# Side-chain swaps in a minibinder against Aquifex aeolicus aq_2005

The target, from the uncharacterized protein aq_2005: MKWIDLKRSKIKVYGKPVKMLMKGLTAPEEHTHFLHGLLTNDIKSLKPYTFNYNLWLKQNGQPIADFFVYKIKDYYILDTEEPADFVINEFNRLKLSLKVYFEDLTPNYKHVFIYGEGAEEFVKEKFGVELSDYEIKELKEELTLRKIL

The starting binder, 68 residues long: MEKSKLIIRKADSVEAELESGGIVTIPNIFHFIVPVEDAEEVKSMAAPYSTKGAREDYKAYIRYLRNN

A model of the two together, with the target as the first chain:
């Protein structure tokens, strides 16, 4: 097993549910629509707690950046080598009137890359988690507010 | 109620080309995206293991994704 710290930007992409536009149908959320139209892979079909790899292309087809796009329950996290402020500034310009919002999570998170023989056993033993390929496990920490006083 | 730890399995195994040439097999790929306050716990669990060549292996993995 091997490991390393990675320095990569993390950007939360979230929005509001769009009101139903047709009888019995729900329109896609605008933040999903924005990413799907901007990036190269299928964001609309991405299942919660999965991810895919995307490029962001110039109009001439040259890549500006690449992203891992992680779908959490109702929002996305973008993972990229590009500076978060650059991405957020450009995305705010490109979203036009869409109700899409961005938060720079980079200062709040660390990224550890772990791989190799024994890595699956390490994850199972230390965190009690077994994952399939392309699967995301979210481990929530709840602070017990039971008084220490 | 704070931030969450994300444990992400990106691939079971990939065969990727090193920048120096040759092919490396990169098995059991996991990414930990964790709050800064939890990072030392994760690193302390990983600390007995090697970091040698891990940056080069990561770069090869990213090149694999771009080309496939």
């Amino acid at each position: 097993m091997k490991w390393i710290d990675l320095k990569r930007s993390k950007i939360k992409v979230y929005g509001k549910p769009v009101k139903m536009l047709m009888k019995g149908l729900t329109a896609p959320e605008e933040h999903t629509h924005f990413l799907h139209g901007l990036l190269t892979n299928d964001i609309k079909s991405l299942k919660p707690y999965t991810f895919n790899y995307n490029l962001w292309l110039k109009q001439n087809g040259q890549p500006i950046a690449d992203f891992f796009v992680y779908k959490i329950k109702d929002y996305y996290i973008l993972d990229t080598e590009e500076p978060a402020d650059f991405v957020i500034n450009e995305f705010n310009r490109l979203k036009l009137s869409l109700k899409v919002y961005f938060e720079d999570l980079t200062p709040n998170y660390k990224h550890v890359f772990i791989y190799g023989e024994g890595a699956e056993e390490f994850v199972k033993e230390k965190f009690g988690v077994e994952l399939s390929d392309y699967e995301i496990k979210e481990l929530k920490e709840e602070l017990t507010l039971r008084k220490i006083l | 109620m704070e931030k969450s730890k994300l444990i992400i399995r990106k691939a079971d195994s990939v065969e990727a080309e090193l920048e120096s040439g040759g092919i490396v097999t990169i098995p059991n790929i996991f990414h930990f995206i964790v709050p800064v306050e939890d990072a030392e716990e994760v690193k302390s669990m990983a600390a007995p293991y090697s970091t040698k060549g891990a940056r080069e292996d990561y770069k090869a993995y990213i090149r694999y994704l771009r080309n496939n």

The site centred on two exposed strand edges of the target. Binder residues 30 to 34 paired with the target strand from K110 to I114, and the binder's first strand ran along target Y134 to L139. Between those edges lay a hydrophobic patch that included target V112, I114, V123 and F127. The binder's first helix and the following loop reached target W3 and F122, while its second helix covered target F68, F113 and Y115.

Every structure and outcome here was computed, not measured in an assay. Each mutant was made from the best design so far and compared with it, and its swaps were carried forward only if it ranked higher.

## S4P and K43F

With S4P and K43F, the complex was predicted to form as readily as before. In the binder's first helix, F43 gave up the salt bridge to target D5 but added packing on target K110 and V112. In the N-terminal loop, P4 exchanged a hydrogen bond to target E138 for a backbone one to Y109. Gains and losses may have cancelled.

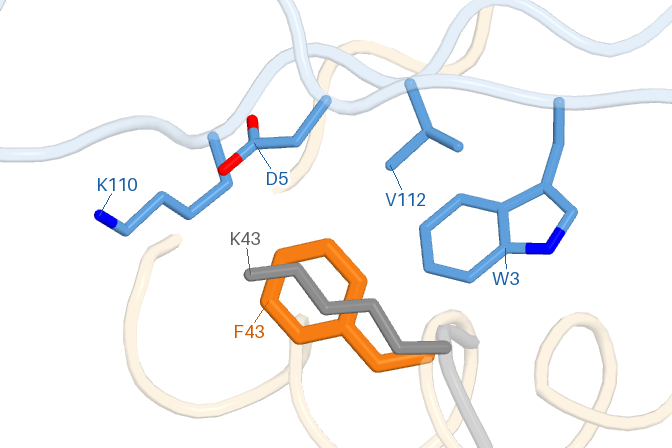
K43F beside target W3, D5, K110 and V112, with the old side chain gray, the new one orange and target residues blue. Each close-up shows one of several predicted models, with close polar atoms joined by dashes; only those that persist from model to model count as bonds in the text.

## F30Y and I33F

Computed binding for F30Y with I33F was unaltered. Both sat on the binder's central pairing strand. Y30 kept the backbone bond to target I114 and packed against that residue while leaving L131, and F33 added target D79 to its neighbours. The strand apparently had room for larger side chains but little use for them.

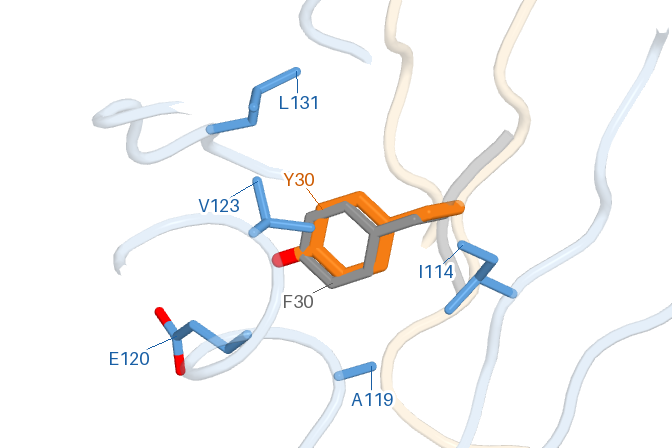
F30Y among target I114, A119, E120, V123 and L131.

## I26L

With I26L, the binder ranked alongside the best design so far in predicted binding. Either isomer rested against target Y115 from this strand position, suggesting that the contact was indifferent to where the side chain branched.

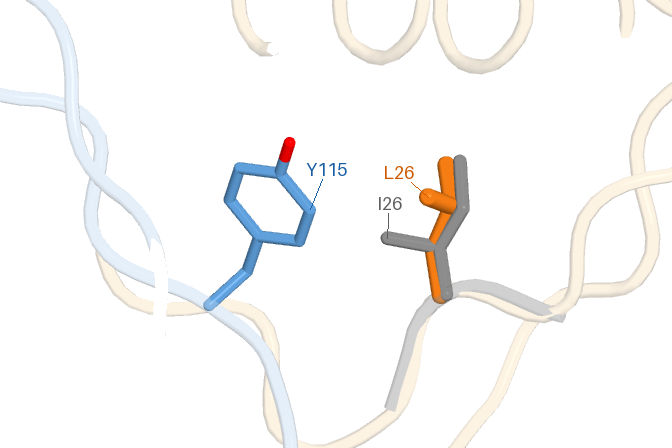
I26L next to target Y115.

## V36W

V36W left modelled binding flat. At the start of the first helix, valine had touched target N108, Y109 and K110 and made a backbone bond to N108. Tryptophan kept only the K110 contact, though new hydrogen bonds from the binder's N-terminal loop may have compensated.

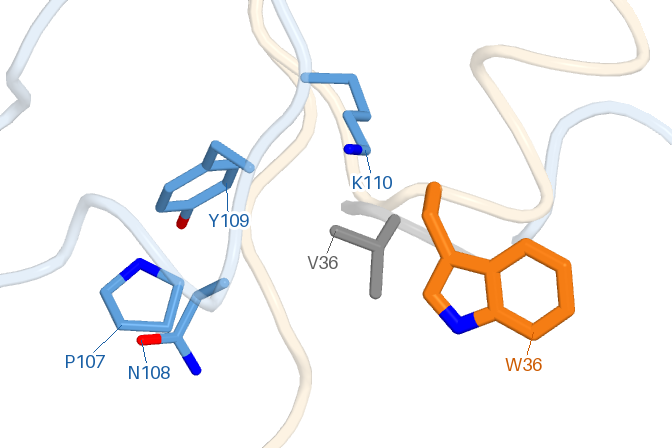
V36W alongside target P107, N108, Y109 and K110.

## F32H

For predicted binding, F32H was detrimental. The phenylalanine had projected from the pairing strand onto target V112, I114, V123 and F127. Histidine preserved the backbone bond but lost the packing on V112 and V123. A smaller, polar ring probably filled this greasy patch poorly and cost more to strip of water.

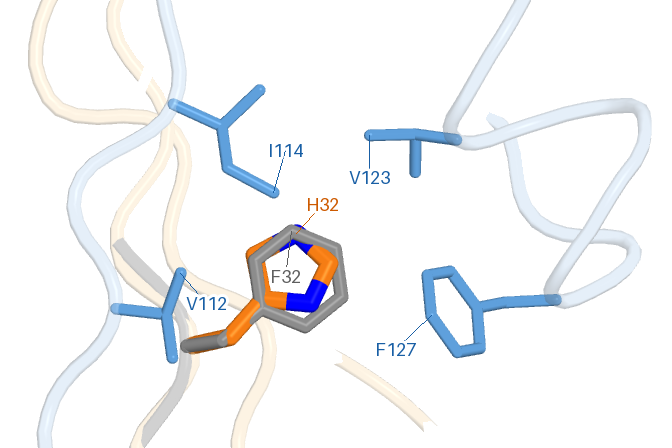
F32H facing target V112, I114, V123 and F127.

## T51Y

After T51Y, the complex was expected to form far less readily. Threonine, in the loop between the binder's helices, had lain against target W3. Tyrosine packed on target K2 instead, although it made a backbone bond to W3, and the binder's first strand lost contacts with target L131. The ring may have been too bulky for the threonine's place, but the contacts do not fully explain so large a drop.

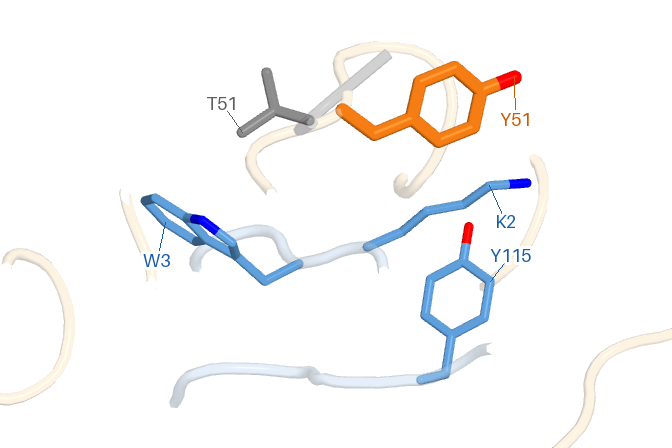
T51Y with target K2, W3 and Y115.

## R66L

The computation for R66L gave essentially unchanged binding. Near the end of the second helix, arginine had only grazed target Y53, whereas leucine settled against it. That contact may have been too peripheral to matter.

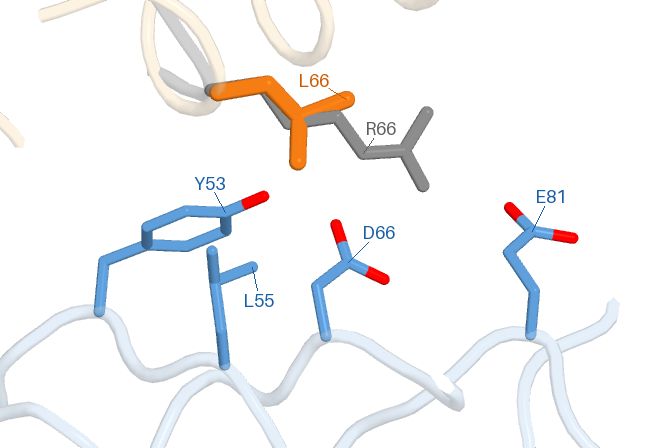
R66L near target Y53, L55, D66 and E81.

## N28G and F30V

With N28G and F30V, predicted binding ranked below that of the best design so far. Glycine lost the loop's hydrogen bond to the backbone of target G116. Valine maintained the strand pairing but reached only target V123, where phenylalanine had also covered A119, E120 and L131. Lost packing and a looser loop were both plausible causes, and neither swap was tested alone.

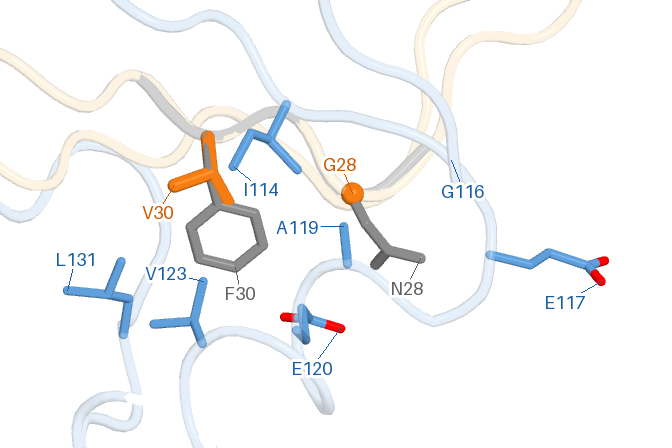
F30V and N28G with target residues including G116, A119, E120, V123 and L131.

## A11Y

A11Y kept computed binding level. Alanine in the first strand had scarcely reached target D133, and tyrosine extended far enough to pack on target Y134. The extra aromatic contact brought no evident net return.

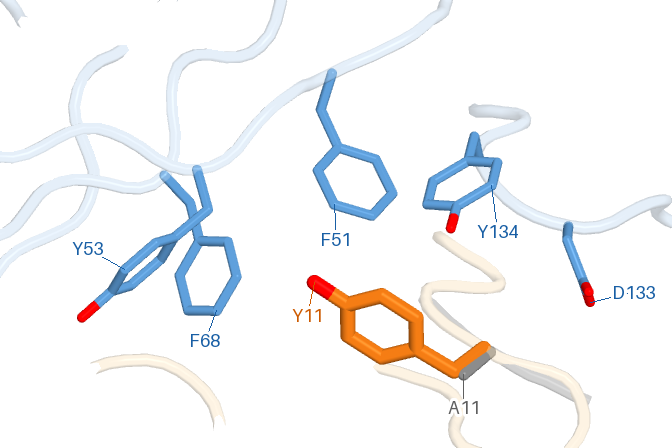
A11Y with target F51, Y53, F68, D133 and Y134.

## K5D and I62R

Together, K5D and I62R were neutral for predicted binding. Binder D5 kept the loop's backbone bond to target L139 and added a hydrogen bond to T144. On the second helix, R62 formed salt bridges with target D66 and E81, but left F68 and approached the positive R8, which may have offset the benefit.

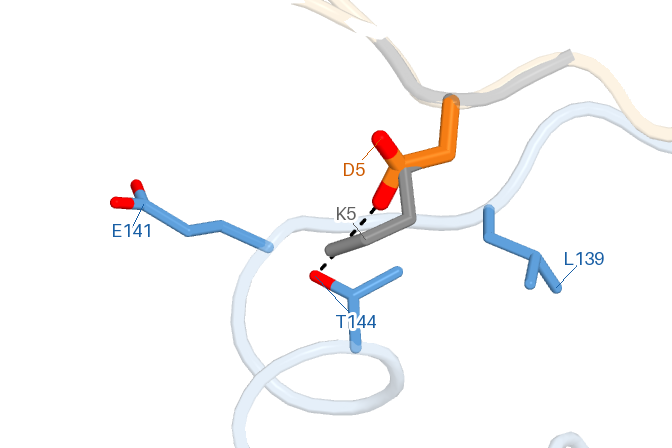
K5D beside target L139, E141 and T144.

## K43L and A46L

Given K43L and A46L, the modelled complex formed about as readily as before. Both lay in the first helix. L46 reached beyond target W3 to V112 and F122, while L43 stayed on target W3 but lost the salt bridge to D5. Their separate effects could not be read from the pair.

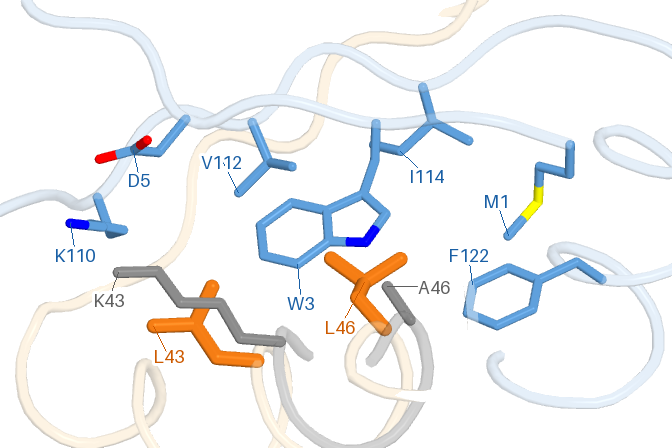
A46L and K43L with target residues including W3, D5, V112 and F122.

## S4K and P27E

Computed binding for S4K with P27E was slightly tighter, and this mutant became the best design so far. Binder K4 lay against target N108 and Y109, whereas serine had faced E138 and K140. The backbone bond to target L139 passed from binder K5 to binder L6, suggesting that the first strand had slipped by one residue. In its loop, E27 simply kept proline's contacts with target G116.

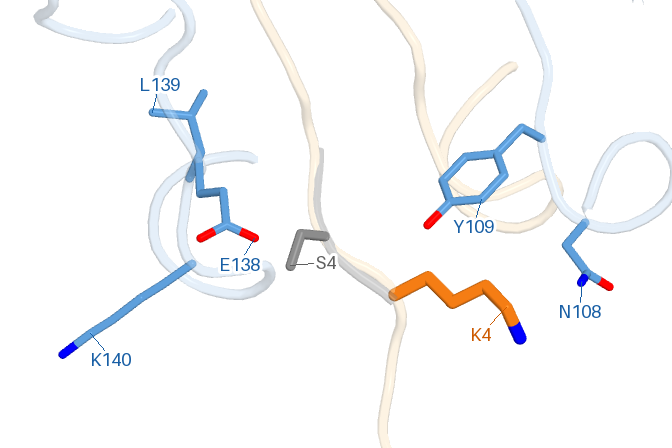
S4K with target N108, Y109, E138, L139 and K140.

## K4P and K43F

With K4P and K43F, the binder was predicted to rank alongside the best design so far. F43 again traded the salt bridge to target D5 for broader packing. P4 touched target E138 and made a backbone bond to Y109, while binder L6 lost its hold on target L139. The N-terminus seemed to have more than one workable arrangement.

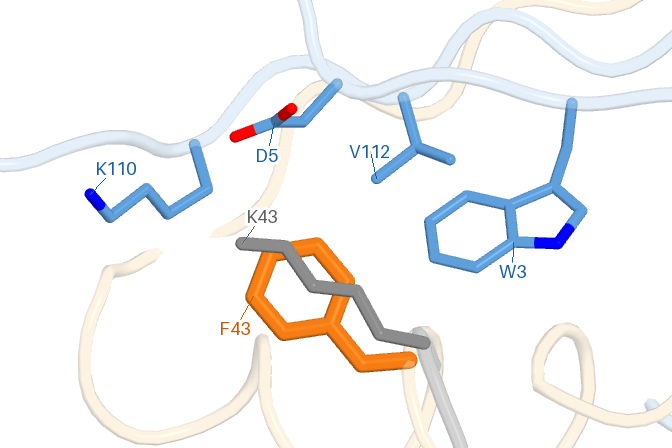
K43F against target W3, D5, K110 and V112.

## E27P

E27P left predicted binding flat, so E27 stayed. The restored proline made the same backbone bond and packing contact with target G116. This pointed to S4K as the likelier source of the earlier gain, although so slight a difference was hard to assign.

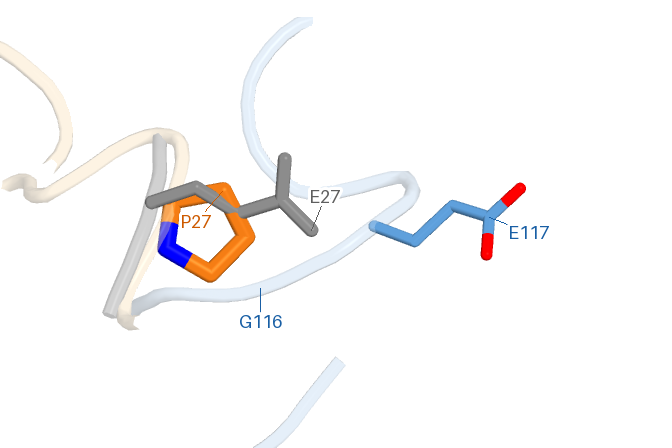
E27P beside target G116 and E117.

## A46I

For modelled binding, A46I was beneficial, and it was carried forward. Alanine on the first helix had touched only target W3. Isoleucine kept that contact and its backbone hydrogen bond while also reaching target V112 and F122, probably filling a hydrophobic gap.

Leucine had reached the same residues without a gain. Isoleucine's shape may have fitted better, but leucine had come with K43L and in an earlier background, so the comparison was not clean.

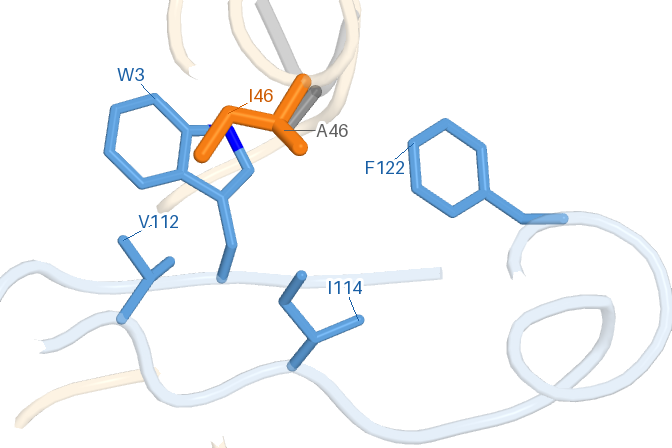
A46I among target W3, V112, I114 and F122.

## K43I

With K43I, the complex was expected to form just as readily. Isoleucine left target W3 and D5 to pack on K110 and V112. As in the other mutants at this helix position, a hydrophobic residue replaced the salt bridge at no apparent net cost.

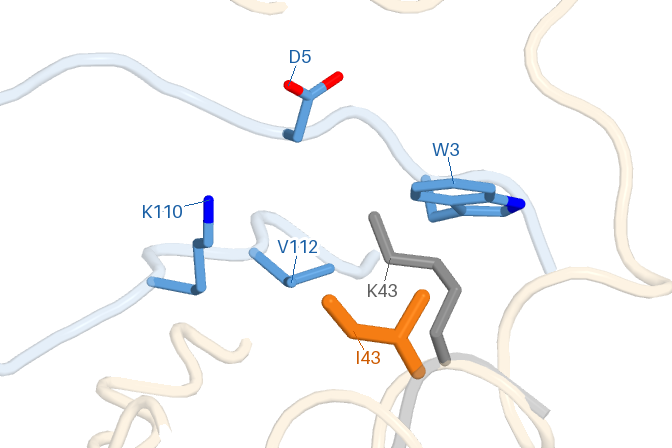
K43I with target W3, D5, K110 and V112.

## A39Y

The computed result for A39Y was unaltered binding. Alanine in the first helix had only brushed target K110, while tyrosine packed on it and hydrogen-bonded to target D5. Binder V34 meanwhile lost its own packing on K110, so contact may have been redistributed more than added.

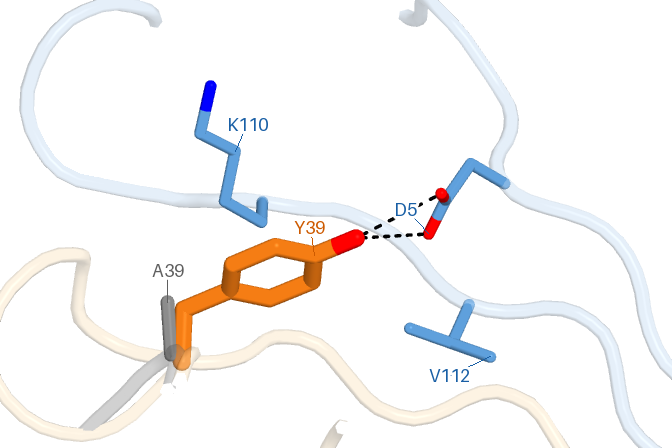
A39Y near target D5, K110 and V112.

## D57M

D57M moved predicted binding slightly up, and the swap was kept. On the second helix, methionine gave up aspartate's hydrogen bond to target Y115 but still packed on that residue, and binder A54 gained contact with target W3. An uncharged, flexible side chain may have been easier to bury against the tyrosine than a carboxylate.

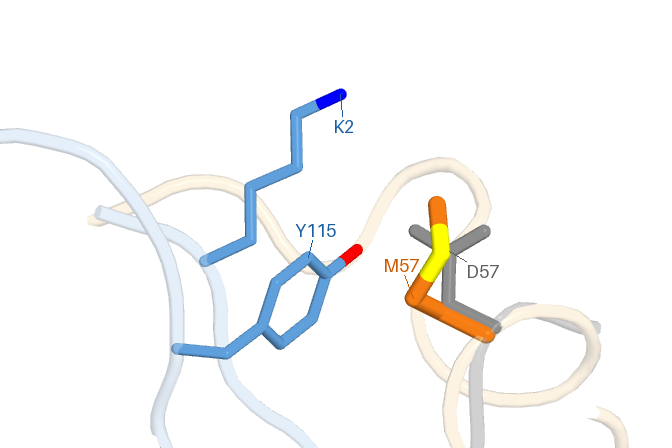
D57M beside target K2 and Y115.

## S4K, P27E, A46I and D57M together

The best design overall carried these four swaps: MEKKKLIIRKADSVEAELESGGIVTIENIFHFIVPVEDAEEVKSMIAPYSTKGAREMYKAYIRYLRNN

It ranked far above the start in predicted binding, and its interface was modelled with confidence.

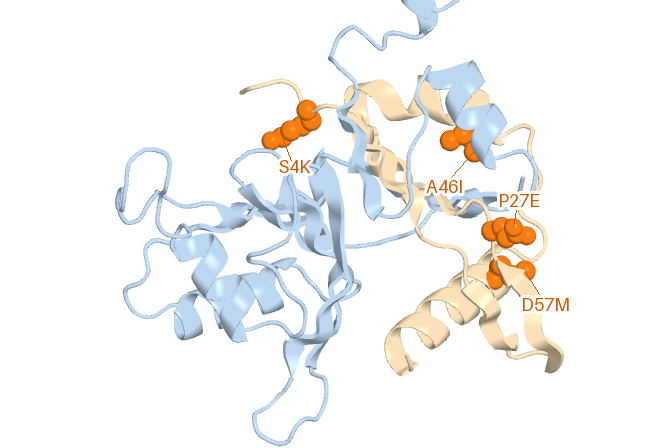
The whole final complex, with the target pale blue, the binder pale orange and the side chains that differ from the start as orange spheres.

## What the target wanted from a binder

The predictions favored a binder that paired with both target strand edges and covered the hydrophobic surface between them. Binder position 32 was better as phenylalanine than histidine, and position 30 accepted phenylalanine or tyrosine. The clearest gain came from isoleucine at 46, against target W3, V112 and F122. Methionine at 57, on target Y115, helped slightly, as lysine at 4 probably did, and the compact threonine at 51 was worth keeping beside target W3.

The predictions argued most strongly against tyrosine at binder position 51, and also against a polar ring at 32 and shrinking 28 and 30 together. The swaps tried at 5, 11, 26, 27, 33, 36, 39, 43, 62 and 66, some only in pairs, made little difference even when they added hydrogen bonds or salt bridges. Overall, the predictions favored well-fitted hydrophobic side chains in the heart of the site over extra contacts around it.